Student: The target is a DUF4440 domain-containing protein from Betaproteobacteria: MTPPAGRGGADLAAQLLALETALQSQAVRADSARLAALLADEFVEFGSSGNRWTRAATLADLPEEQFCQRSISQFQVRWLADDAAFVTYHCLRHASAALPAGASWRSSLWKWRDGRWQMAFHQGTPIPG

The starting binder is this nanobody: QVQLQESGGGLVQPGGSLRLSCAASGFTLSDYDTSWVRQAPGEGREWVSYIELIFGSKYYARSVKGRFTIARDNVKNTLYLLMDSLKSDDTAVYYCARVNSDSFLRSIRLHWGQGTQVTVSS

Predicted complex (target, then binder):
Amino acid sequence: MTPPAGRGGADLAAQLLALETALQSQAVRADSARLAALLADEFVEFGSSGNRWTRAATLADLPEEQFCQRSISQFQVRWLADDAAFVTYHCLRHASAALPAGASWRSSLWKWRDGRWQMAFHQGTPIPG
Amino acid sequence: QVQLQESGGGLVQPGGSLRLSCAASGFTLSDYDTSWVRQAPGEGREWVSYIELIFGSKYYARSVKGRFTIARDNVKNTLYLLMDSLKSDDTAVYYCARVNSDSFLRSIRLHWGQGTQVTVSS
């Protein structure tokens, strides 16, 4: 399958890994405009406890948030369509003062729209400890 | 309004036992991950025990494993920490916490209780 026209450079995996990493950063999460720019209007997440998170719910800033370090590994990307890419990866949430480390398999659907990648879907499956 | 109220702390001799309670109001404990966290004088907070929601697994820090037991009473909406074989190193303020970590893209959110002092005198 040939790469679709109209998207960024040839190294799609590096581009999307950078975006996934940015979404996990404290700087982007603290900047609602930057976070919003990375999420499609139709964005939905199925959370690890079975909850459904809308774009509006994901963008709501809540007091008492505590940043938690995460590590991405086993990052894989494939084209699904001219303007859509699917990623999967392993995510390690590091231990913090309040909770032990936890791991999950993650997937995201990215769409190329309005000259940029936007995340349309995310899901995590927790890995038993 | 979300509230967590710890009780049951006190002065105890080494080798003794205590049961800490954390009464929750404004939310259902069984809908969240929950944690006991302690803070010794001059130190940062550290988790000592944790119940995760999805699998119901209970975790213990190495320093308390085999001596402490975490439990939840869903009828009373209360979290417990049973502490046995207490040592001077267990002296700390103990907090319970409600943990919300469901969403990947939202930060971990914590609601803390006010804490209860445990002092193990040698």
């Amino acid at each position: 399958m040939t790469p679709p026209a109209g998207r960024g450079g040839a190294d799609l995996a590096a581009q999307l890994l950078a975006l996934e990493t940015a979404l996990q950063s404290q700087a982007v999460r603290a900047d609602s405009a930057r976070l919003a720019a990375l999420l499609a209007d139709e964005f939905v997440e199925f959370g690890s406890s079975g909850n459904r998170w809308t774009r509006a719910a994901t963008l709501a800033d809540l007091p008492e948030e505590q940043f938690c370090q995460r590590s991405i590994s086993q990052f894989q990307v494939r084209w699904l369509a001219d303007d859509a890419a699917f990623v999967t990866y392993h995510c390690l949430r590091h231990a913090s003062a309040a909770l032990p480390a936890g791991a999950s398999w993650r997937s995201s659907l990215w769409k190329w729209r309005d000259g940029r990648w936007q995340m349309a879907f995310h899901q995590g499956t927790p890995i038993p400890g | 309004q979300v509230q967590l109220q710890e009780s049951g702390g006190g002065l105890v001799q080494p080798g003794g036992s205590l049961r800490l309670s954390c009464a929750a109001s404004g939310f259902t404990l069984s809908d969240y991950d929950t944690s006991w966290v302690r803070q010794a004088p001059g130190e940062g907070r550290e988790w000592v025990s944790y119940i995760e929601l999805i699998f119901g697994s209970k975790y213990y820090a190495r320093s308390v494993k085999g001596r402490f037991t975490i439990a939840r009473d869903n009828v009373k909406n209360t979290l417990y920490l049973l502490m046995d074989s207490l040592k001077s190193d267990d002296t700390a303020v103990y907090y319970c916490a409600r943990v919300n970590s469901d969403s990947f893209l939202r930060s971990i959110r914590l609601h803390w209780g006010q804490g209860t002092q445990v002092t193990v005198s040698s």

Every structure and binding outcome we discuss is a computed prediction, not an assay result.

In the first step, does the binder substitution L105Y cost us any predicted binding?

Tutor: Yes, predicted binding drops. In CDR3, L105 rests against the target's L23, F43 and T58. Tyrosine reaches target M119 and H122 but gives up T58 and a backbone hydrogen bond to R29, while binder D102 loses hydrogen bonds too. The larger ring may displace the loop. The starting design remains the parent, the best so far, on which the next step builds.

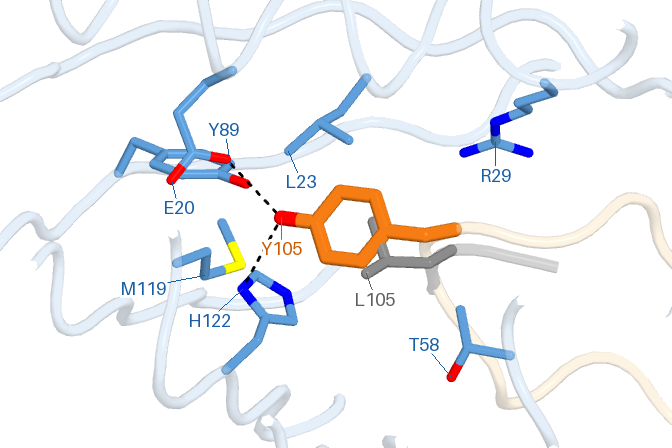
L105Y, with the old side chain gray, the new one orange, and target residues including L23, M119 and H122 blue. Here and below, any dashes link polar atoms that lie close in one sampled model; the description keeps to bonds found in a majority of the models.

Student: I'm curious whether S35H leaves the target more firmly bound in the model than the parent does.

Tutor: No, far less firmly, as modelled. S35, in CDR1, hydrogen-bonds to the backbone of target A98. Histidine yields no reliable pose, so crowding at this spot is only an inference.

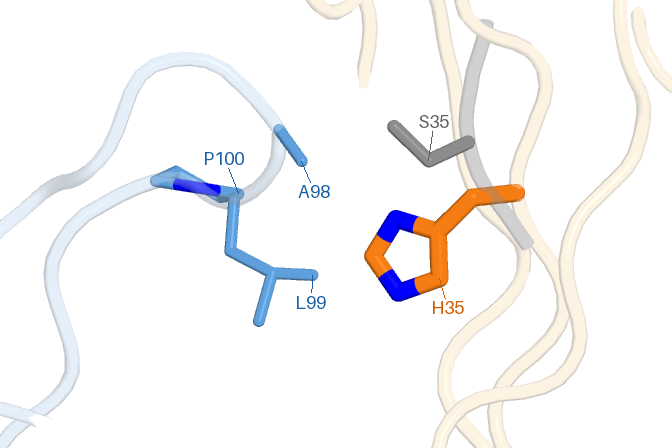
S35H beside target A98, L99 and P100.

Student: True or false: S103E changes predicted binding very little.

Tutor: True. This CDR3 serine hydrogen-bonds to target E45. Glutamate instead brings a like charge near E45, but forms hydrogen bonds with target S48 and S49. The gains and losses may cancel, and the parent keeps serine.

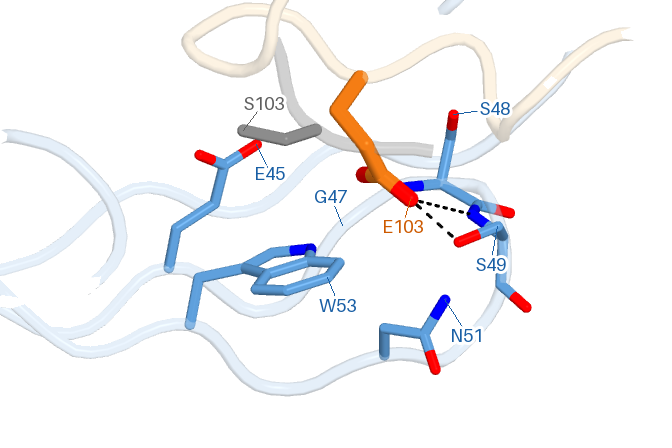
S103E with target E45, S48, S49 and W53.

Student: Is the Y50L variant predicted to bind more strongly?

Tutor: No, it appears comparable. Y50, in CDR2, lies against target L99 and P100, and leucine keeps only L99. Binder F55 and Y59 lose contacts with target prolines, while binder E52, L53 and I54 find new ones, perhaps compensating. Tyrosine stays.

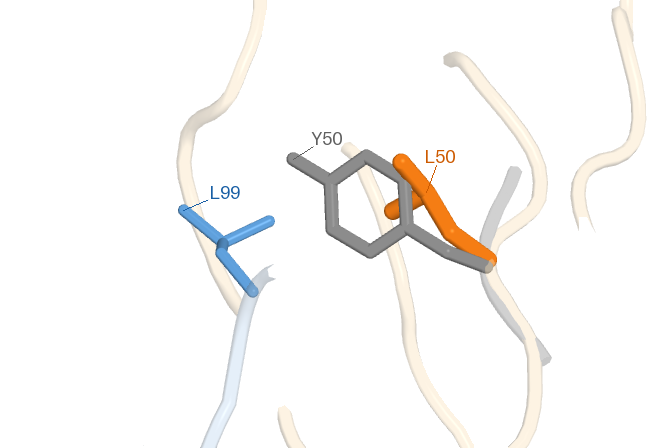
Y50L near target L99, with the old binder laid onto the new pose.

Student: We are deciding what to keep, so should we expect S103I to bind worse than the parent?

Tutor: Yes, it is expected to bind worse. Isoleucine cannot replace serine's hydrogen bond to target E45, and the complex has no dependable arrangement. Since glutamate is tolerated, this position may need a polar side chain.

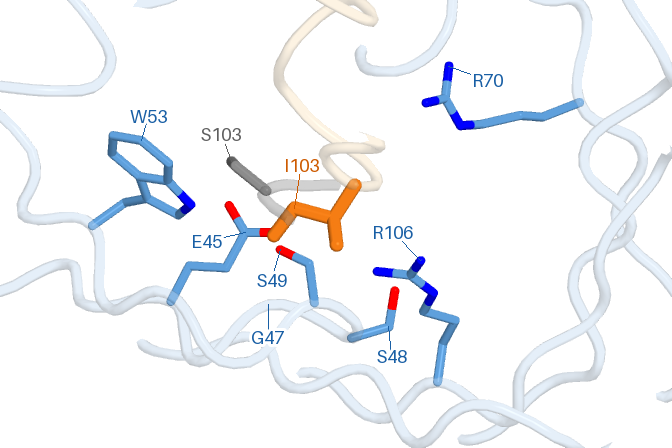
S103I among target E45, W53, R70 and R106.

Student: Does Y50M cost anything in computed binding?

Tutor: Yes, computed binding falls. The ring that meets target L99 and P100 is gone, and the variant cannot be placed with confidence. Leucine manages without a ring, so methionine's flexibility might be the difficulty, though no contacts confirm that.

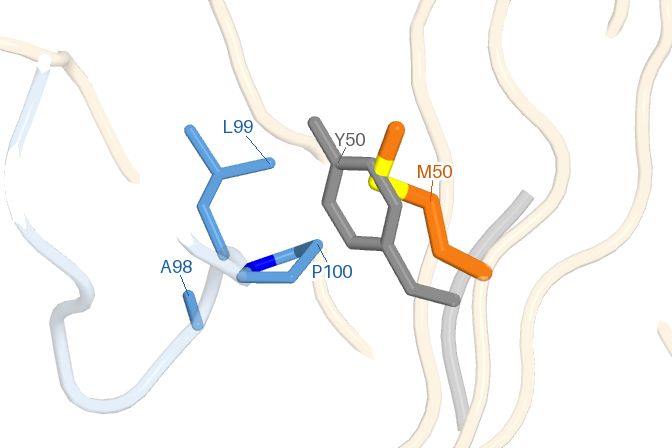
Y50M alongside target A98, L99 and P100.

Student: Would S35I hold the target more firmly than the parent in the prediction?

Tutor: No, it is predicted to hold less firmly. Isoleucine lacks the hydroxyl that bonds to target A98 and, like histidine, gives no trustworthy pose. Both results suggest a place suited to a small polar residue.

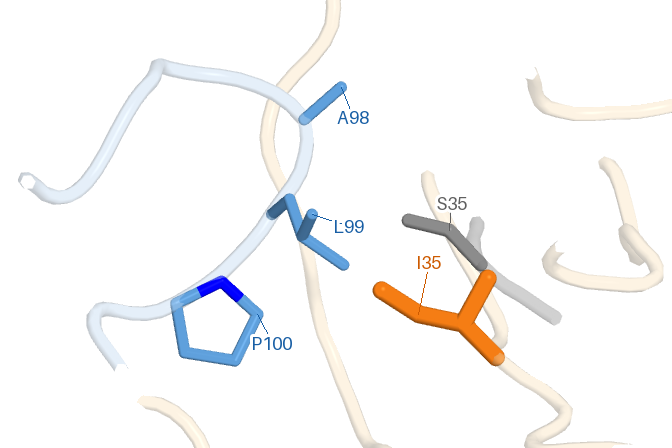
S35I next to target A98, L99 and P100.

Student: True or false: compared with the parent, F104P makes little difference to modelled binding.

Tutor: False; modelled binding improves greatly. In CDR3, phenylalanine contacts the target's Q24, R70, R106 and H122. Proline sits against target E45, R106 and G124, with backbone hydrogen bonds to the target's R70 and R106. The backbone of binder L105 also gains bonds to target E45 and R70. Proline restricts the chain's shape, which may present the backbone well to these charged residues. F104P is carried forward.

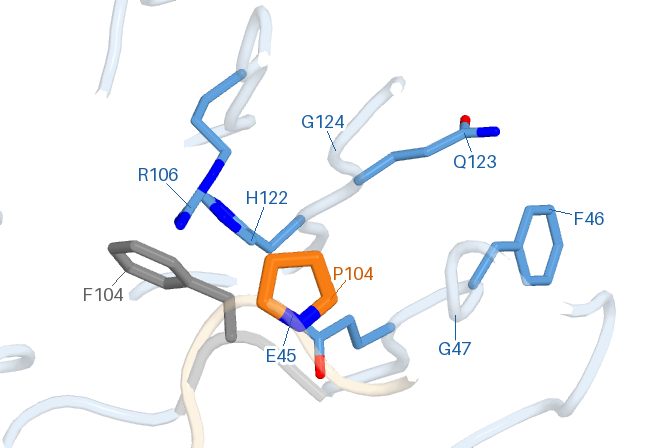
F104P with target E45, R106, H122 and G124.

Student: Is L105R predicted to strengthen binding over this new parent?

Tutor: No, the prediction is much weaker binding. Leucine touches target F43, E45 and H122. Arginine forms a salt bridge with E45, but also approaches the target's positively charged R106, and the position's backbone bonds to target E45 and R70 disappear. Length and repulsion probably outweigh the salt bridge.

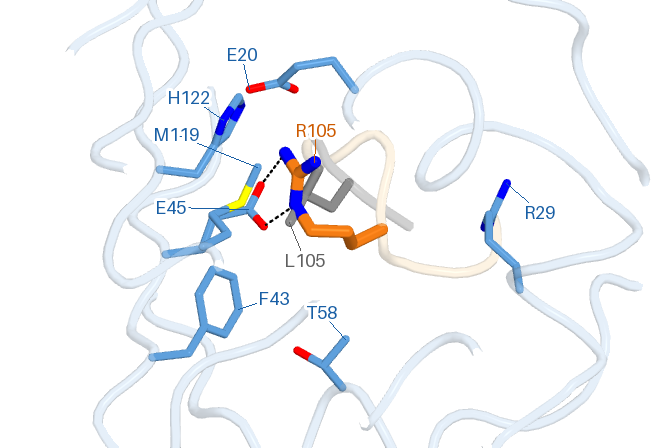
L105R among target F43, E45, M119 and H122.

Student: Should we expect the binder's R106K variant to bind worse than the parent?

Tutor: No, it is expected to bind better. This CDR3 arginine makes a salt bridge with target E65 but lies near the like charge of target R29. Lysine settles elsewhere, against the target's own R106 and G124, and hydrogen-bonds to the G124 backbone. That bond and relief from R29 may both help. R106K joins the parent.

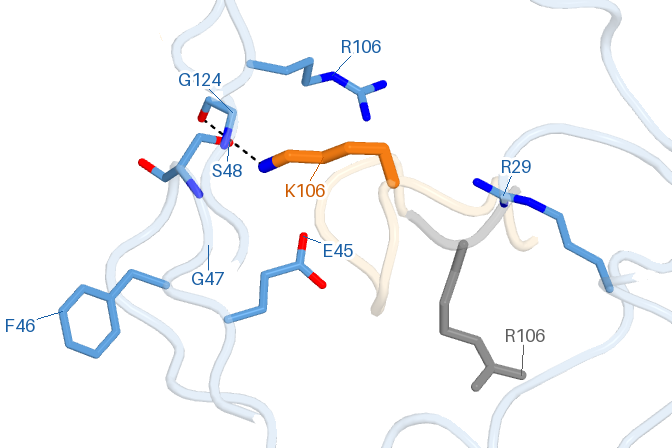
Binder R106K with the target's R29, S48, R106 and G124.

Student: Do we give up any predicted binding with L110V?

Tutor: Yes, a great deal. Leucine, late in CDR3, touches target Q66 and A98. Valine keeps both and adds a backbone bond to Q66, so local contacts don't explain the loss. However, binder V37, W47 and Y59 lose contact with target A98, A97 and P100 respectively, suggesting that this target loop sits less snugly.

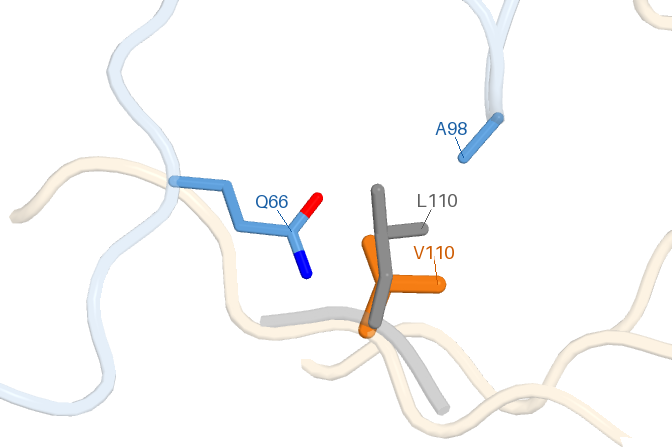
L110V beside target Q66 and A98.

Student: I wonder whether Y50F gives a firmer modelled hold on the target.

Tutor: No, the modelled hold is weaker. Phenylalanine meets target L99 and P100 just as tyrosine does, while binder K106 loses its contact with target G124. The contacts don't show how removing a hydroxyl does that, or why leucine is tolerated in the earlier parent.

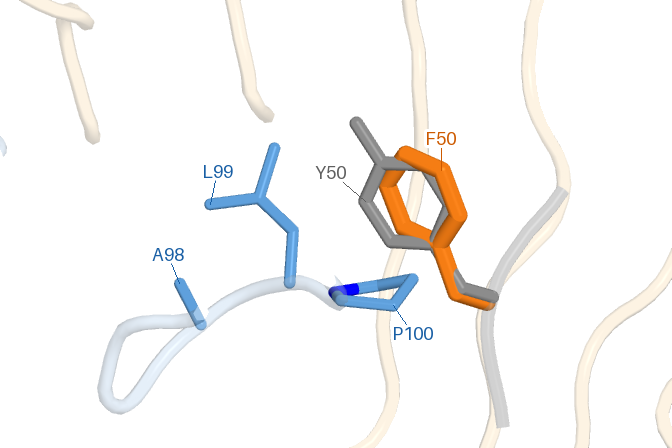
Y50F near target A98, L99 and P100.

Student: True or false: N100D leaves computed binding nearly unchanged.

Tutor: False; computed binding deteriorates. Neither residue at this CDR3 position touches the target consistently. Contacts shift along the loop, with binder K106 losing its bond to target G124 and binder I108 leaving target C68. The added charge may act indirectly, through loop shape.

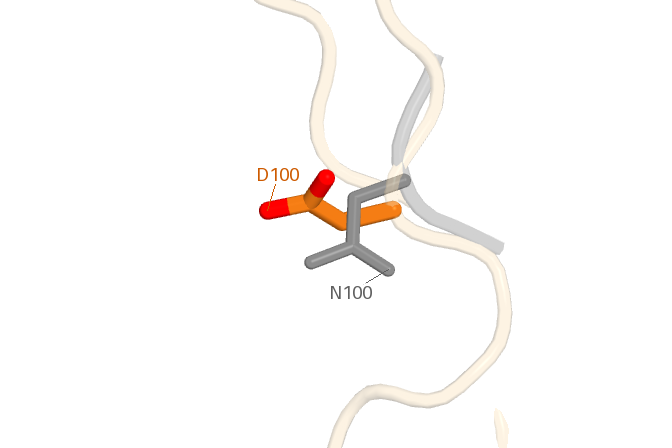
N100D, with no target residue close enough to draw.

Student: Is the S101T variant predicted to bind more strongly than the parent?

Tutor: Yes, it is predicted to be stronger. Serine here in CDR3 has no steady target contact, and threonine only grazes target R93 and L99. But binder I108 gains a backbone-to-backbone hydrogen bond with target Q66, and binder L105 reaches target L62. Threonine's branched side chain may steady the loop. S101T is carried forward.

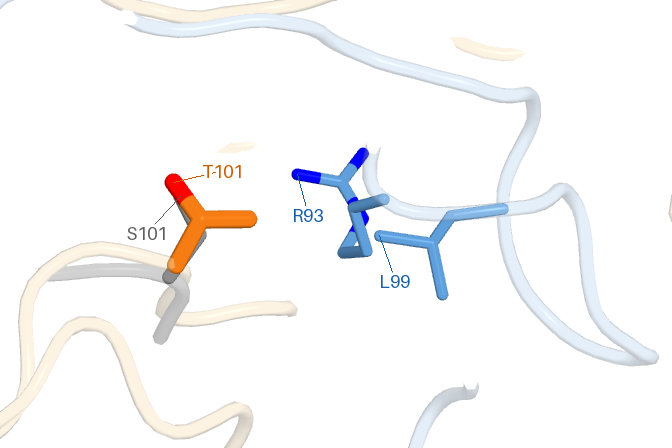
S101T with target R93 and L99.

Student: On this updated parent, should we expect L105Y to bind worse?

Tutor: Yes, far worse in the prediction. Leucine now nestles against target T58, L62 and H122, its backbone bonded to target R29 and E45. Tyrosine hydrogen-bonds to target E20, Y89 and H122, but forfeits those backbone bonds, and binder P104 leaves target W53. Again, fitting in a larger side chain seems to disturb the loop.

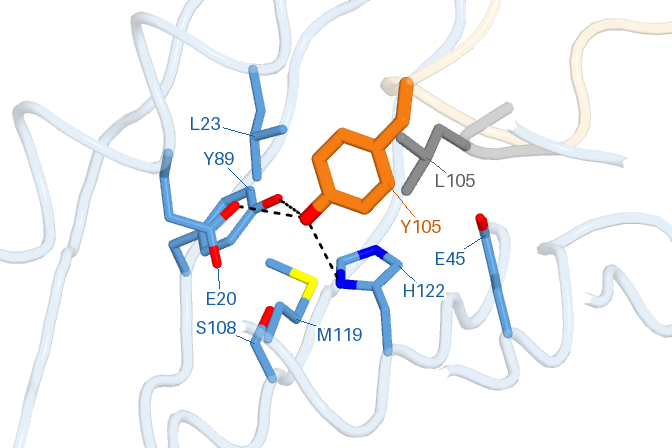
L105Y among target E20, Y89, M119 and H122.

Student: Does Y59F carry a cost in modelled binding?

Tutor: No cost; modelled binding holds. Either ring at this CDR2 position leans on target P100, and phenylalanine also touches target G129. The hydroxyl looks dispensable, but with no clear gain the parent keeps tyrosine.

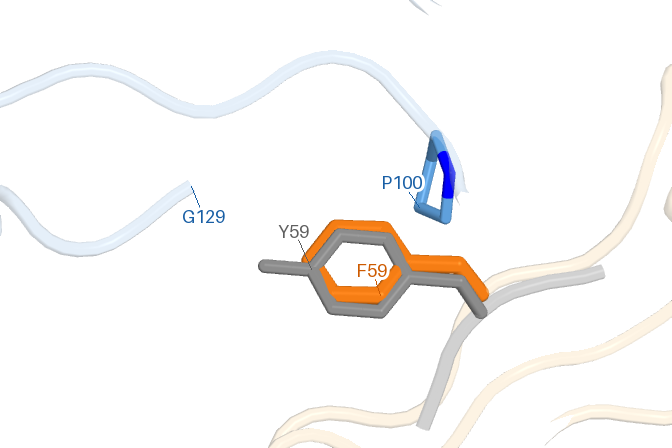
Y59F beside target P100 and G129.

Student: Does I108H leave the target more firmly bound, as computed?

Tutor: No, computed binding is much less firm. This CDR3 isoleucine fits against target Q66, C68, R93 and L99. Histidine retains C68 and the backbone bond to Q66, and adds a hydrogen bond to target R70, but loses the other packing. A polar ring seems a poor replacement for a branched hydrocarbon here.

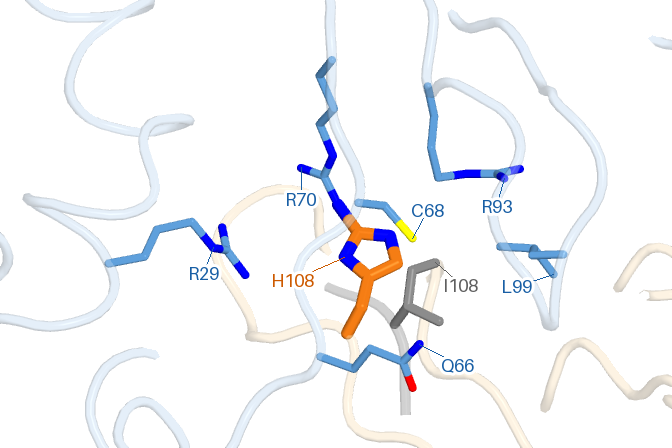
I108H with target Q66, C68, R70, R93 and L99.

Student: True or false: P104A has little effect on predicted binding.

Tutor: False; predicted binding weakens. In the current parent, proline lies against target W53, T58 and D61. Alanine trades those contacts for backbone bonds to the target's E45 and R106, while binder L105 loses its own bond to E45. Proline fares better than both a larger and a smaller residue, which suggests that its rigid ring matters.

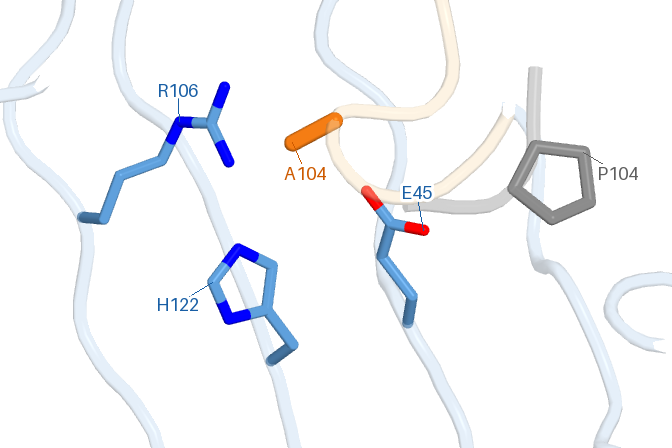
P104A near target E45, R106 and H122, with the old binder laid onto the new pose.

Student: Which design comes out best overall?

Tutor: The one carrying F104P, R106K and S101T. It is predicted to bind far better than the starting nanobody, with a confidently modelled interface.

Its sequence is: QVQLQESGGGLVQPGGSLRLSCAASGFTLSDYDTSWVRQAPGEGREWVSYIELIFGSKYYARSVKGRFTIARDNVKNTLYLLMDSLKSDDTAVYYCARVNTDSPLKSIRLHWGQGTQVTVSS

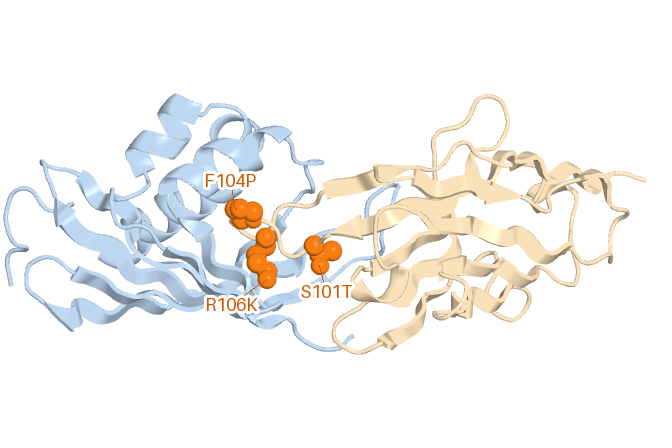
The final complex, with the target pale blue, the binder pale orange and the side chains that differ from the start as orange spheres.

Student: So what does this target want from a binder?

Tutor: The predictions favor a well-shaped CDR3 whose backbone can hydrogen-bond to the target's R29, E45, Q66 and R70. On the binder, they prefer proline at 104, threonine at 101 and asparagine over aspartate at 100, so even positions that hardly meet the target matter. They favor lysine at 106, beside target S48 and G124, and aliphatic side chains that fit closely: leucine at 105, isoleucine at 108 and leucine at 110. Binder D102 bonds to target S48 and S49, though no substitution tests it.

A second patch holds the target loop from A97 to P100, using binder S35, Y50 and Y59 with the untested framework residues V37, W47 and W112. Here the predictions favor a small serine at 35 and accept either tyrosine or phenylalanine at 59. At 50, nothing tried beats tyrosine, and only leucine matches it, in the starting design.

They disfavor bulk at binder position 35, methionine or phenylalanine at 50, isoleucine at 103, tyrosine or arginine at 105, histidine at 108 and the shorter valine at 110. In these models, a new hydrogen bond or salt bridge often fails to help when it comes at the expense of the surrounding fit.